# Fitting a nanobody to a nuclear transport factor 2 family protein

A tryptophan on a helix anchors the site considered here, offering a broad ring for packing and an NH group for hydrogen bonding. It belongs to the target, a bacterial protein of the nuclear transport factor 2 family, and the binder is a nanobody. All structures and changes in binding described here come from computation, not experiment.

Target sequence: MKKILLLVLLVSGLSGCTQTQVPTTAAGDSSLKAYLPQWEKAQSRFINGDPTLWKQNASHRDDATIFGAFGGHEKGWNEVGARYDWASSQFKDSGASQKIEYLNTGTSGDLAFTVTIERQEQVRLGDQEKPAPRALRVTQIFRKEDGVWKLLHRHADPLVEKKAPTTVPQK

Starting nanobody: QWQLVESGGGLVQAGGSLRLSCTASGFTFRKATMGWYRQTAGNEREWVAFISSKGSTNYADSVKGRFTISRDNAKNTVYLQMNSLKPEDTAVYYCAAFSFGGSGTSWGQGTPVTVSS

Co-folded model of the target and the binder:
């Protein structure tokens, strides 16, 4: 009987860049950057009414939180998971697409953050007949849980123009 | 201050039917999105169905075509008609309410459903 020897190949990476950045920070940034396409896929399905990948990529722990763009706030998976079910149900499967502008990202140990503008095209909400664009200002905190990045916190609100403060509600 | 009370659970043979009810008090029922969830021991709550304030419905793929959610705003009641029941539908079923202006979800105490083979 043949034993299969699993050879772990250690590869010394050569950087083609002359950067002076701290190596530990660069390694953390690589891990997050490698993960983000998976998260973006989950977001793309979510805005078409399918929360499955989003919920798989979210933390299911009792310290998960959301300040969602449709208002309110939730803490702990029973509330946060229910919020994701409800929020995704507001979207029709319309072929909506999203482009994400990354304003800032960072990692420290098992934590990461992103600061973004999410620009959505062809979104259909509720009883809307026509698709429309939608844009959000978004901050997200990720935590590694058992070696895998999970969404720990999301704060999103509509991208609106700056306006002077007023005591009278705008219409 | 919201209260949700489920009823209608029980034991039923596979292929049978049950109708669950959830009566709400302490909030404006007609404006809320109402839903049903279910949970088996050792597992997380699973979404089953939603009904919006305007009556639009959504279902989990596992129950589409077998379950029907409905509401009666005059009775502050949401229903789940469960047909063609399978053993994998065995769970505690929870009513959920999503209202504007609050945080979180209001939950009932749950009603157990057992589907025997």
């Amino acid at each position: 009987m043949k034993k299969i020897l699993l050879l772990v190949l250690l590869v010394s990476g050569l950087s083609g860049c002359t950067q002076t950045q701290v190596p530990t920070t660069a390694a953390g940034d690589s891990s997050l950057k490698a993960y983000l396409p998976q998260w973006e896929k989950a977001q793309s399905r979510f805005i078409n009414g399918d929360p499955t990948l989003w919920k798989q990529n979210a933390s299911h722990r009792d310290d998960a939180t959301i300040f969602g763009a449709f208002g309110g706030h939730e803490k702990g998976w029973n509330e946060v998971g229910a919020r994701y079910d409800w929020a995704s149900s507001q979207f029709k499967d319309s072929g909506a697409s999203q482009k994400i502008e990354y304003l800032n990202t960072g990692t420290s140990g098992d934590l990461a953050f992103t600061v973004t503008i999410e620009r959505q095209e062809q979104v259909r909400l509720g009883d809307q007949e026509k698709p429309a664009p939608r844009a959000l200002r978004v901050t997200q905190i990720f935590r590694k849980e058992d070696g895998v990045w999970k969404l720990l916190h999301r704060h999103a609100d509509p991208l609106v123009e700056k306006k002077a403060p007023t005591t009278v509600p705008q219409k | 201050q919201w209260q949700l009370v489920e009823s209608g659970g029980g034991l039923v043979q596979a292929g049978g039917s049950l109708r669950l009810s959830c009566t709400a008090s302490g909030f404006t029922f007609r404006k809320a999105t109402m839903g049903w969830y279910r949970q088996t021991a050792g597992n997380e709550r699973e979404w089953v169905a939603f009904i919006s304030s305007k009556g639009s419905t959504n279902y989990a793929d596992s129950v589409k075509g077998r379950f029907t959610i409905s509401r009666d705003n005059a009775k502050n009641t949401v229903y789940l008609q469960m047909n063609s029941l399978k053993p994998e539908d065995t769970a505690v079923y929870y009513c959920a309410a999503f209202s504007f202006g609050g945080s979180g979800t209001s939950w009932g105490q749950g009603t157990p459903v057992t589907v025997s083979s």

Residues are numbered sequentially along each chain, not by an antibody scheme. In the starting model, target Trp86 meets one residue from each complementarity-determining region (CDR) of the binder: Thr33, Phe50 and Phe98. Binder Tyr37, Phe98 and Trp107 cover the small target Ala82, while binder Thr105 and Trp107 hydrogen-bond to target Glu79. Each round mutates the best design so far, called the template, and is compared with it.

## Contacts with Trp86 and Glu79

In round 1, introducing Thr33 to Asp into the binder is predicted to impair binding severely. The CDR1 threonine rests against target Trp86, whereas the variant cannot be placed reliably on the target. A carboxylate may be costly to bury in this setting, but there are no new contacts to confirm it.

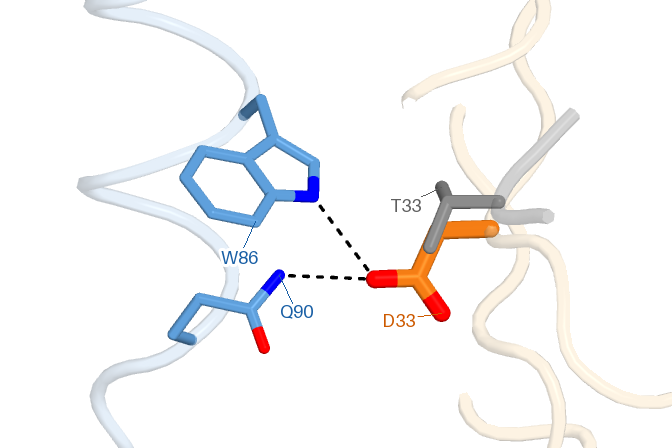
Thr33 to Asp beside target Trp86 and Gln90, with the old side chain gray, the new one orange and target residues blue. These views use one predicted model apiece and draw its polar contacts as dashes; the text follows the consensus of the predictions, so the two can differ.

In round 2, grafting Lys54 to His and Thr105 to Lys onto the template greatly loosens its predicted grip. Binder Lys54 forms a salt bridge with target Asp127, and Thr105 bonds to target Glu79 through both backbone and side chain. The variant has no dependable binding position, and neither mutation can be blamed alone.

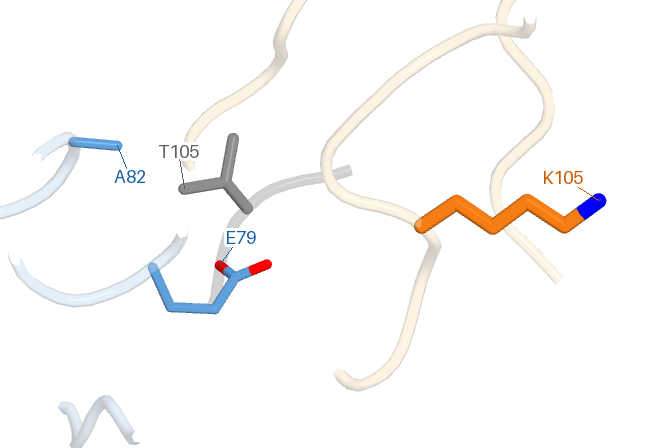
Thr105 to Lys, superimposed on the template's pose, near target Glu79 and Ala82.

When Gly102 to Val and Thr105 to Val are modeled in round 3, the complex is stabilized. In CDR3, position 102 gives up a marginal contact with target Gly72. Val105 trades the threonine's hydrogen bonds for packing against target Glu79 and Ala82, while binder Trp107 loses its bond to Glu79 and settles against target Asn78. Valine resembles threonine with a methyl in place of the hydroxyl, which may suit the alanine and the carbon stem of the glutamate. Both mutations enter the template.

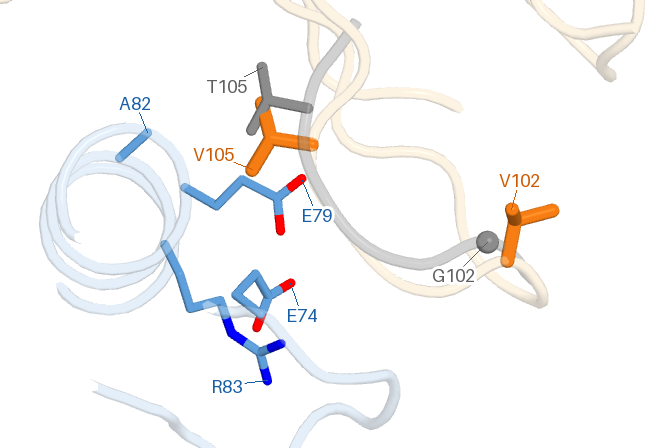
Thr105 to Val and Gly102 to Val, with target Glu74, Glu79, Ala82 and Arg83.

## The edge at Gly49 and Ser89

Evaluating Asn58 to Lys in round 4 suggests better predicted binding. The CDR2 asparagine only grazes target Ser89 in this template, whereas lysine hydrogen-bonds to the backbone of target Gly49, probably thanks to its longer reach. Elsewhere, binder Gly104 gains a backbone bond to target Glu74, although Thr33 loses a bond to target Trp86 and Val105 and Trp107 lose some packing. Lys58 is carried forward.

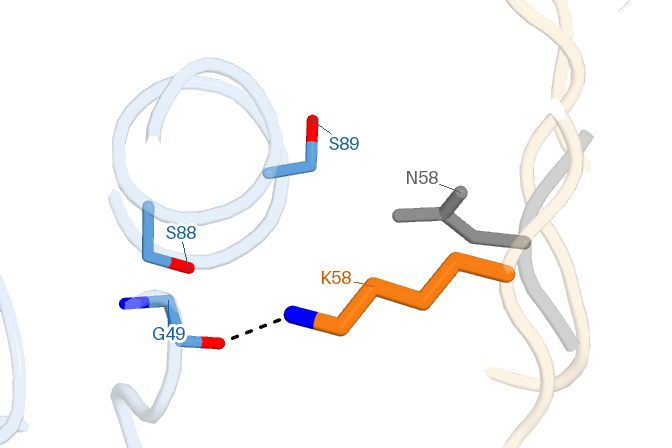
Asn58 to Lys, with target Gly49, Ser88 and Ser89.

Carrying Lys58 to Asn and Phe100 to Arg in round 5, the binder is expected to attach less firmly. The reversion removes the bond to target Gly49, and Arg100 finds no lasting partner where phenylalanine lay against target Trp86. Round 4 suggests that the reversion contributes, but the arginine's share is unknown.

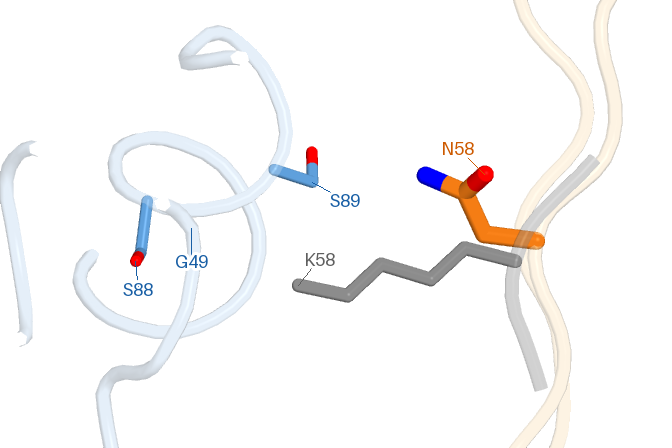
Lys58 to Asn, with target Gly49, Ser88 and Ser89.

## CDR1 and CDR3 around Trp86

Introduced together in round 6, Thr33 to Asp and Ser99 to Ala improve predicted binding. Asp33 keeps the packing against target Trp86 and adds a hydrogen bond, presumably to the ring NH. Position 99 has no persistent target contact before or after. Binder Lys58, Val105 and Trp107 gain packing against target Ser89, Glu79 and Asn78 respectively, while binder Phe100 leaves Trp86.

Both mutations join the template. The same aspartate fares badly in round 1, so its effect appears to depend on context, whether Ala99, the earlier mutations or both.

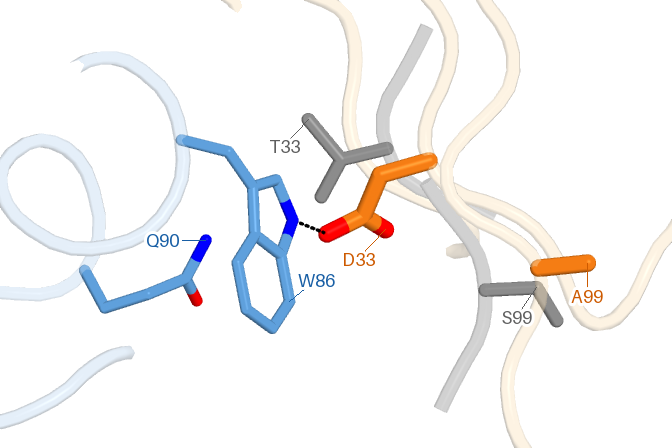
Thr33 to Asp and Ser99 to Ala, with target Trp86 and Gln90.

Round 7 grafts Asp33 to Phe and Ser103 to Ala onto the template, loosening its computed grip. Phe33 still touches target Trp86 and Ala103 still touches target His73, but the hydrogen bonds at both positions vanish, as does the serine's contact with target Gly72. Nonpolar contact alone seems a poor substitute at one or both positions.

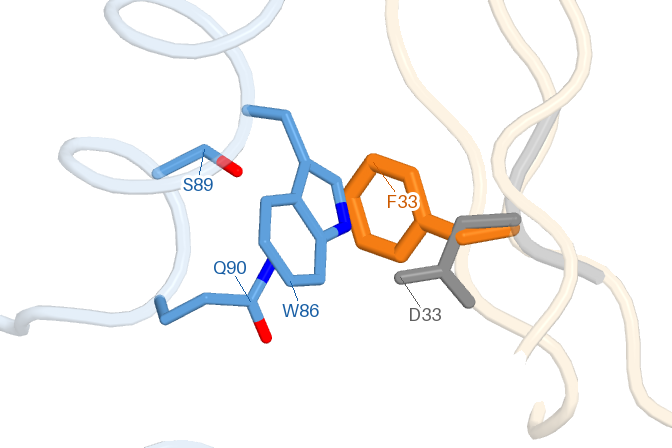
Asp33 to Phe, with target Trp86, Ser89 and Gln90.

When Asp33 to Gly and Val105 to Tyr are modeled in round 8, the complex is strongly destabilized. Glycine has no side chain to offer target Trp86. Tyr105 keeps target Ala82 but lies against Glu74 instead of Glu79, and binder Ser103 loses its bond to the backbone of target His73. A gap at one position and excess bulk at the other could both contribute.

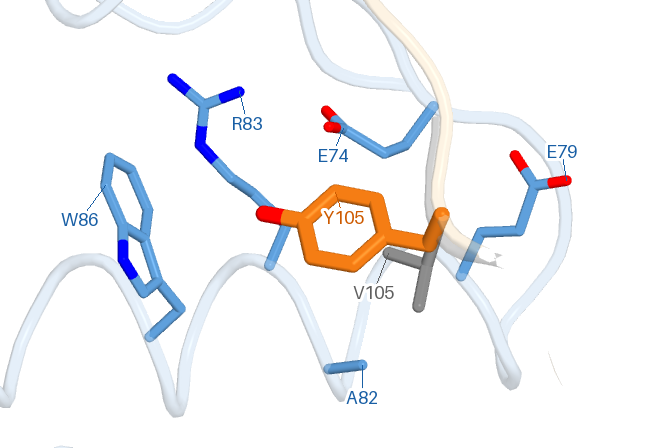
Val105 to Tyr, with target Glu74, Glu79, Ala82, Arg83 and Trp86.

## CDR3 between the His73 loop and the helix

Evaluating Asp33 to Thr and Gly104 to Ser in round 9 points to poorer predicted binding. Thr33 stays against target Trp86 without the hydrogen bond. Gly104 pairs backbone to backbone with target His73 in the template, whereas Ser104 bonds to target Glu79, and the contacts of neighboring Ser103 rearrange. This round alone cannot separate the two effects.

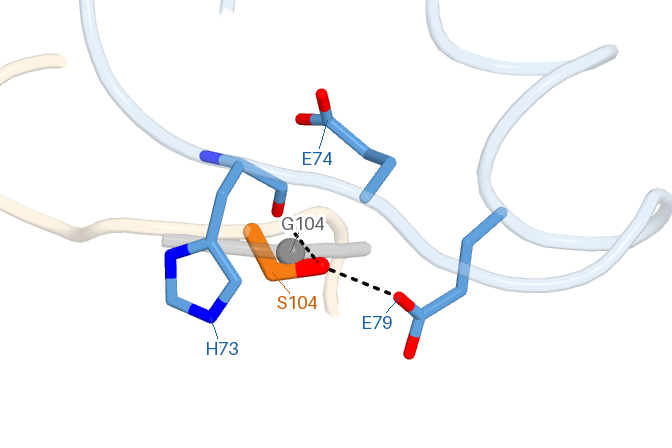
Gly104 to Ser, with target His73, Glu74 and Glu79.

With only Val105 to Ser in round 10, the binder is predicted to hold less firmly. Serine hydrogen-bonds to target Glu79 but surrenders the packing against Glu79 and Ala82, and binder Ser103 loses touch with target Gly72. The new bond, which must compete with water, apparently fails to repay the lost packing.

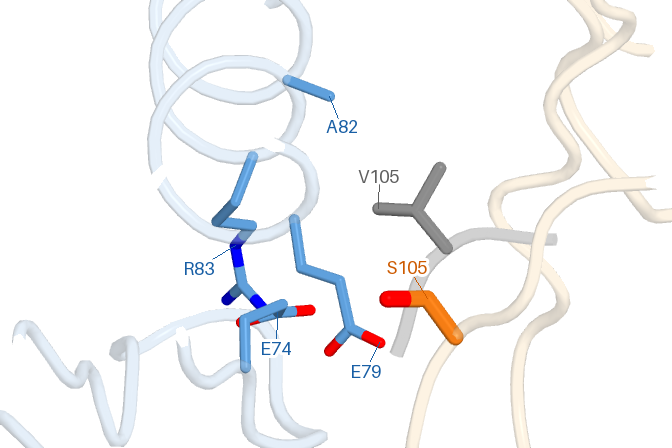
Val105 to Ser, with target Glu74, Glu79, Ala82 and Arg83.

When introduced in round 11, Phe98 to Asp severely impairs predicted binding. The phenyl ring spans target Ala82 and Trp86, and without it no trustworthy arrangement of the complex emerges. A short, charged side chain probably cannot cover this nonpolar patch.

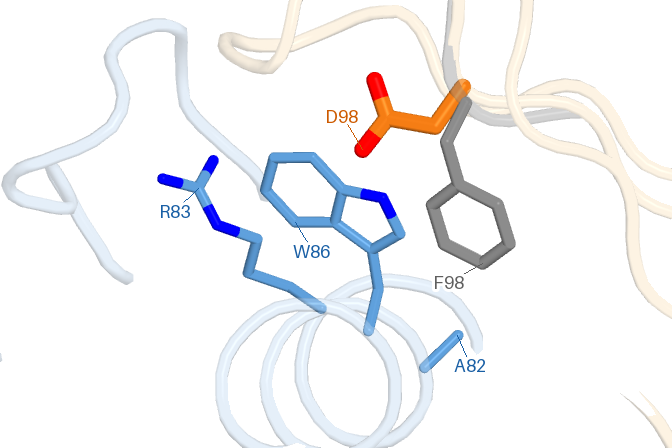
Phe98 to Asp, superimposed on the template's pose, near target Ala82, Arg83 and Trp86.

Grafting Gly104 to Ser alone onto the template in round 12 weakens its modeled grip. As in round 9, a bond to target Glu79 replaces the backbone pairing with target His73. Binder Ser103 also loses its contact with target Gly72 and its bond to the His73 backbone. Glycine's small size and flexibility may be what lets CDR3 lie along this loop.

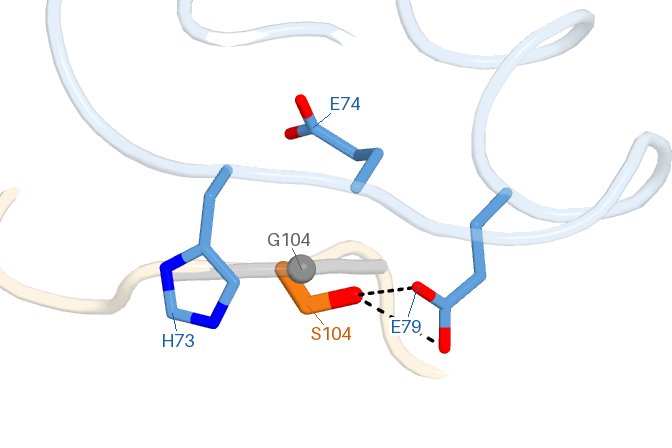
Gly104 to Ser beside target His73, Glu74 and Glu79.

When Val105 to Thr is modeled in round 13, the complex is greatly destabilized. Threonine only brushes target Glu79 and Ala82, and binder Ser103 leaves target Gly72, although binder Lys54 regains its salt bridge to target Asp127. This reversion isolates one mutation from round 3 and supports a preference for a nonpolar side chain. The contacts do not explain why threonine costs more than serine.

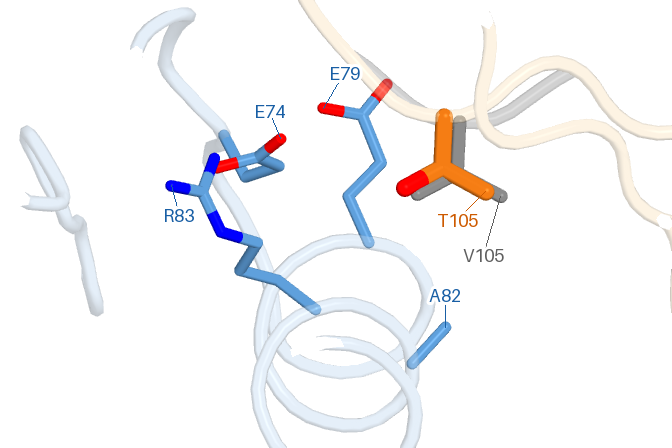
Val105 to Thr, with target Glu74, Glu79, Ala82 and Arg83.

## CDR2, Asp127 and the helix face

Evaluating Ser56 to Thr and Val105 to Tyr in round 14 suggests much poorer binding in the model. Position 56 remains at the fringe of target Asp127. Tyr105 lies against target Glu74 and Glu79 but leaves Ala82, and binder Ser103 loses its hydrogen bonds to target His73. Both tyrosine variants thus disturb the loop contact, which hints at crowding, though neither tests tyrosine alone.

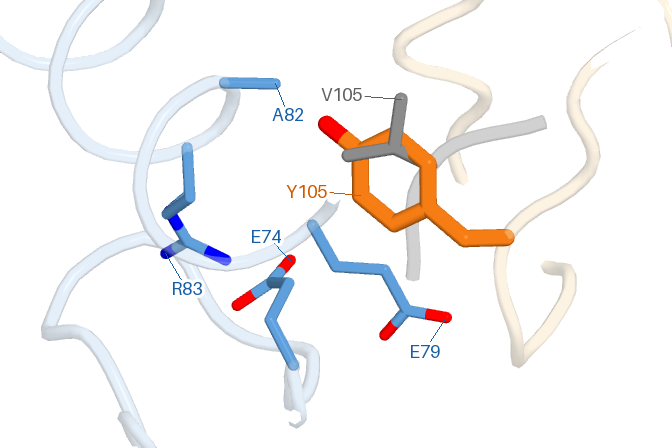
Val105 to Tyr, with target Glu74, Glu79, Ala82 and Arg83.

Carrying Ser56 to Asn in round 15, the binder is expected to attach about as firmly as before. Asparagine turns a faint contact with target Asp127 into a hydrogen bond, and binder Lys54 forms its salt bridge to the same residue. These bonds may only repay the cost of displacing water. The template keeps Ser56.

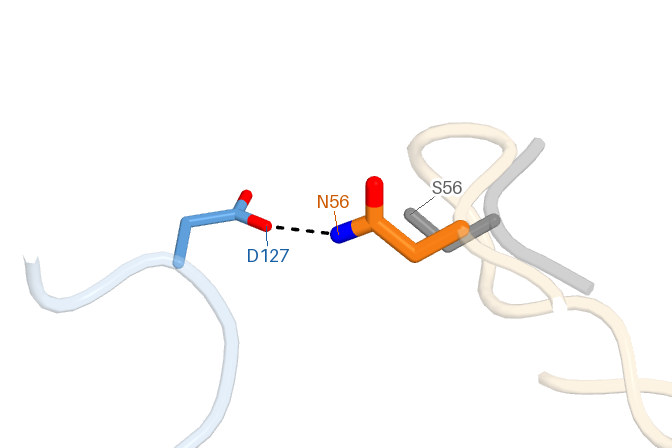
Ser56 to Asn, with target Asp127.

Introduced in round 16, Phe50 to Arg and Val105 to Asn impair predicted binding. Phe50 covers target Asp85, Trp86 and Ser89, of which arginine retains only Ser89. Asn105 turns from target Glu79 and Ala82 to bond with Glu74, and binder Lys58 loses target Gly49 and Ser89. New packing by binder Phe100 against target Phe70 and Trp86 does not appear to compensate.

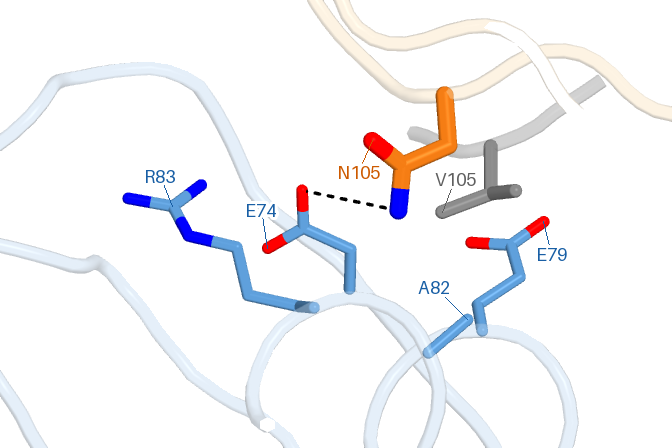
Val105 to Asn, with target Glu74, Glu79, Ala82 and Arg83.

In round 17, grafting Asp33 to Tyr and Phe50 to Lys onto the template loosens its predicted hold. Both new side chains bond to the backbone of target Asp85, and Tyr33 spreads over Asp85, Trp86 and Ser89. However, the hydrogen bond to Trp86 is gone, and Lys50 packs against Ser89 alone. The particular contacts with the tryptophan may matter more than those gained around it.

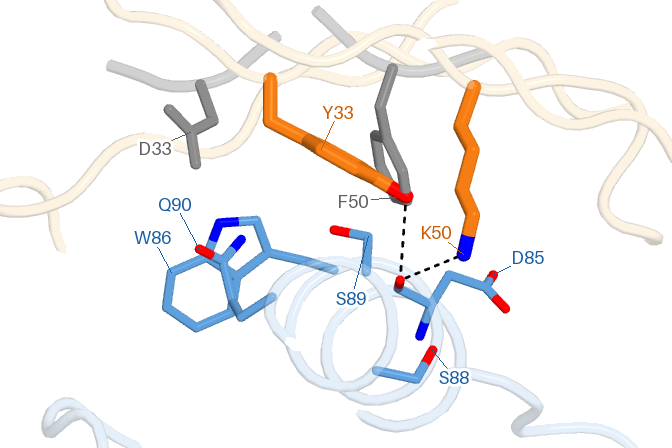
Phe50 to Lys and Asp33 to Tyr, with target Asp85, Trp86, Ser88, Ser89 and Gln90.

## The whole interface

The best design is the template from round 6, which is predicted to bind far better than the start. It carries Thr33 to Asp, Asn58 to Lys, Ser99 to Ala, Gly102 to Val and Thr105 to Val.

Final nanobody: QWQLVESGGGLVQAGGSLRLSCTASGFTFRKADMGWYRQTAGNEREWVAFISSKGSTKYADSVKGRFTISRDNAKNTVYLQMNSLKPEDTAVYYCAAFAFGVSGVSWGQGTPVTVSS

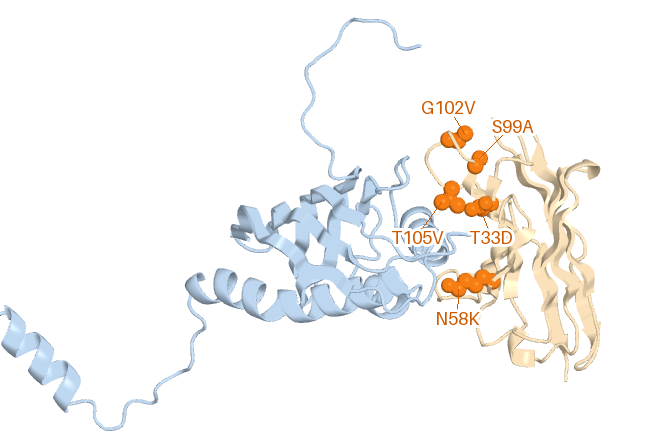
The final complex, with the target pale blue, the binder pale orange and side chains that differ from the start as orange spheres.

The predictions favor a binder that covers the target's helix with nonpolar side chains: an aromatic ring at 98 across Ala82 and Trp86, a compact valine at 105 against Glu79 and Ala82, and probably another ring at 50. Binder framework residues Tyr37, Glu44, Arg45 and Trp107 extend the interface, though no round tests them.

Around this core, the predictions favor a lysine at 58 that reaches target Gly49, and a glycine at 104 that pairs with the backbone of target His73. Small hydrogen-bonding side chains also appear useful, with binder Ser103 at His73 and Asp33 at Trp86, but that evidence comes from paired mutations, and the aspartate depends on its background. The models argue against polar or bulky residues at 105, aspartate at 98, serine at 104 and, less certainly, positive charge at 50. Extra bonds to target Asp127 bring no evident predicted gain, and a bond to target Glu79 is a poor trade when it costs packing or the fit along the His73 loop.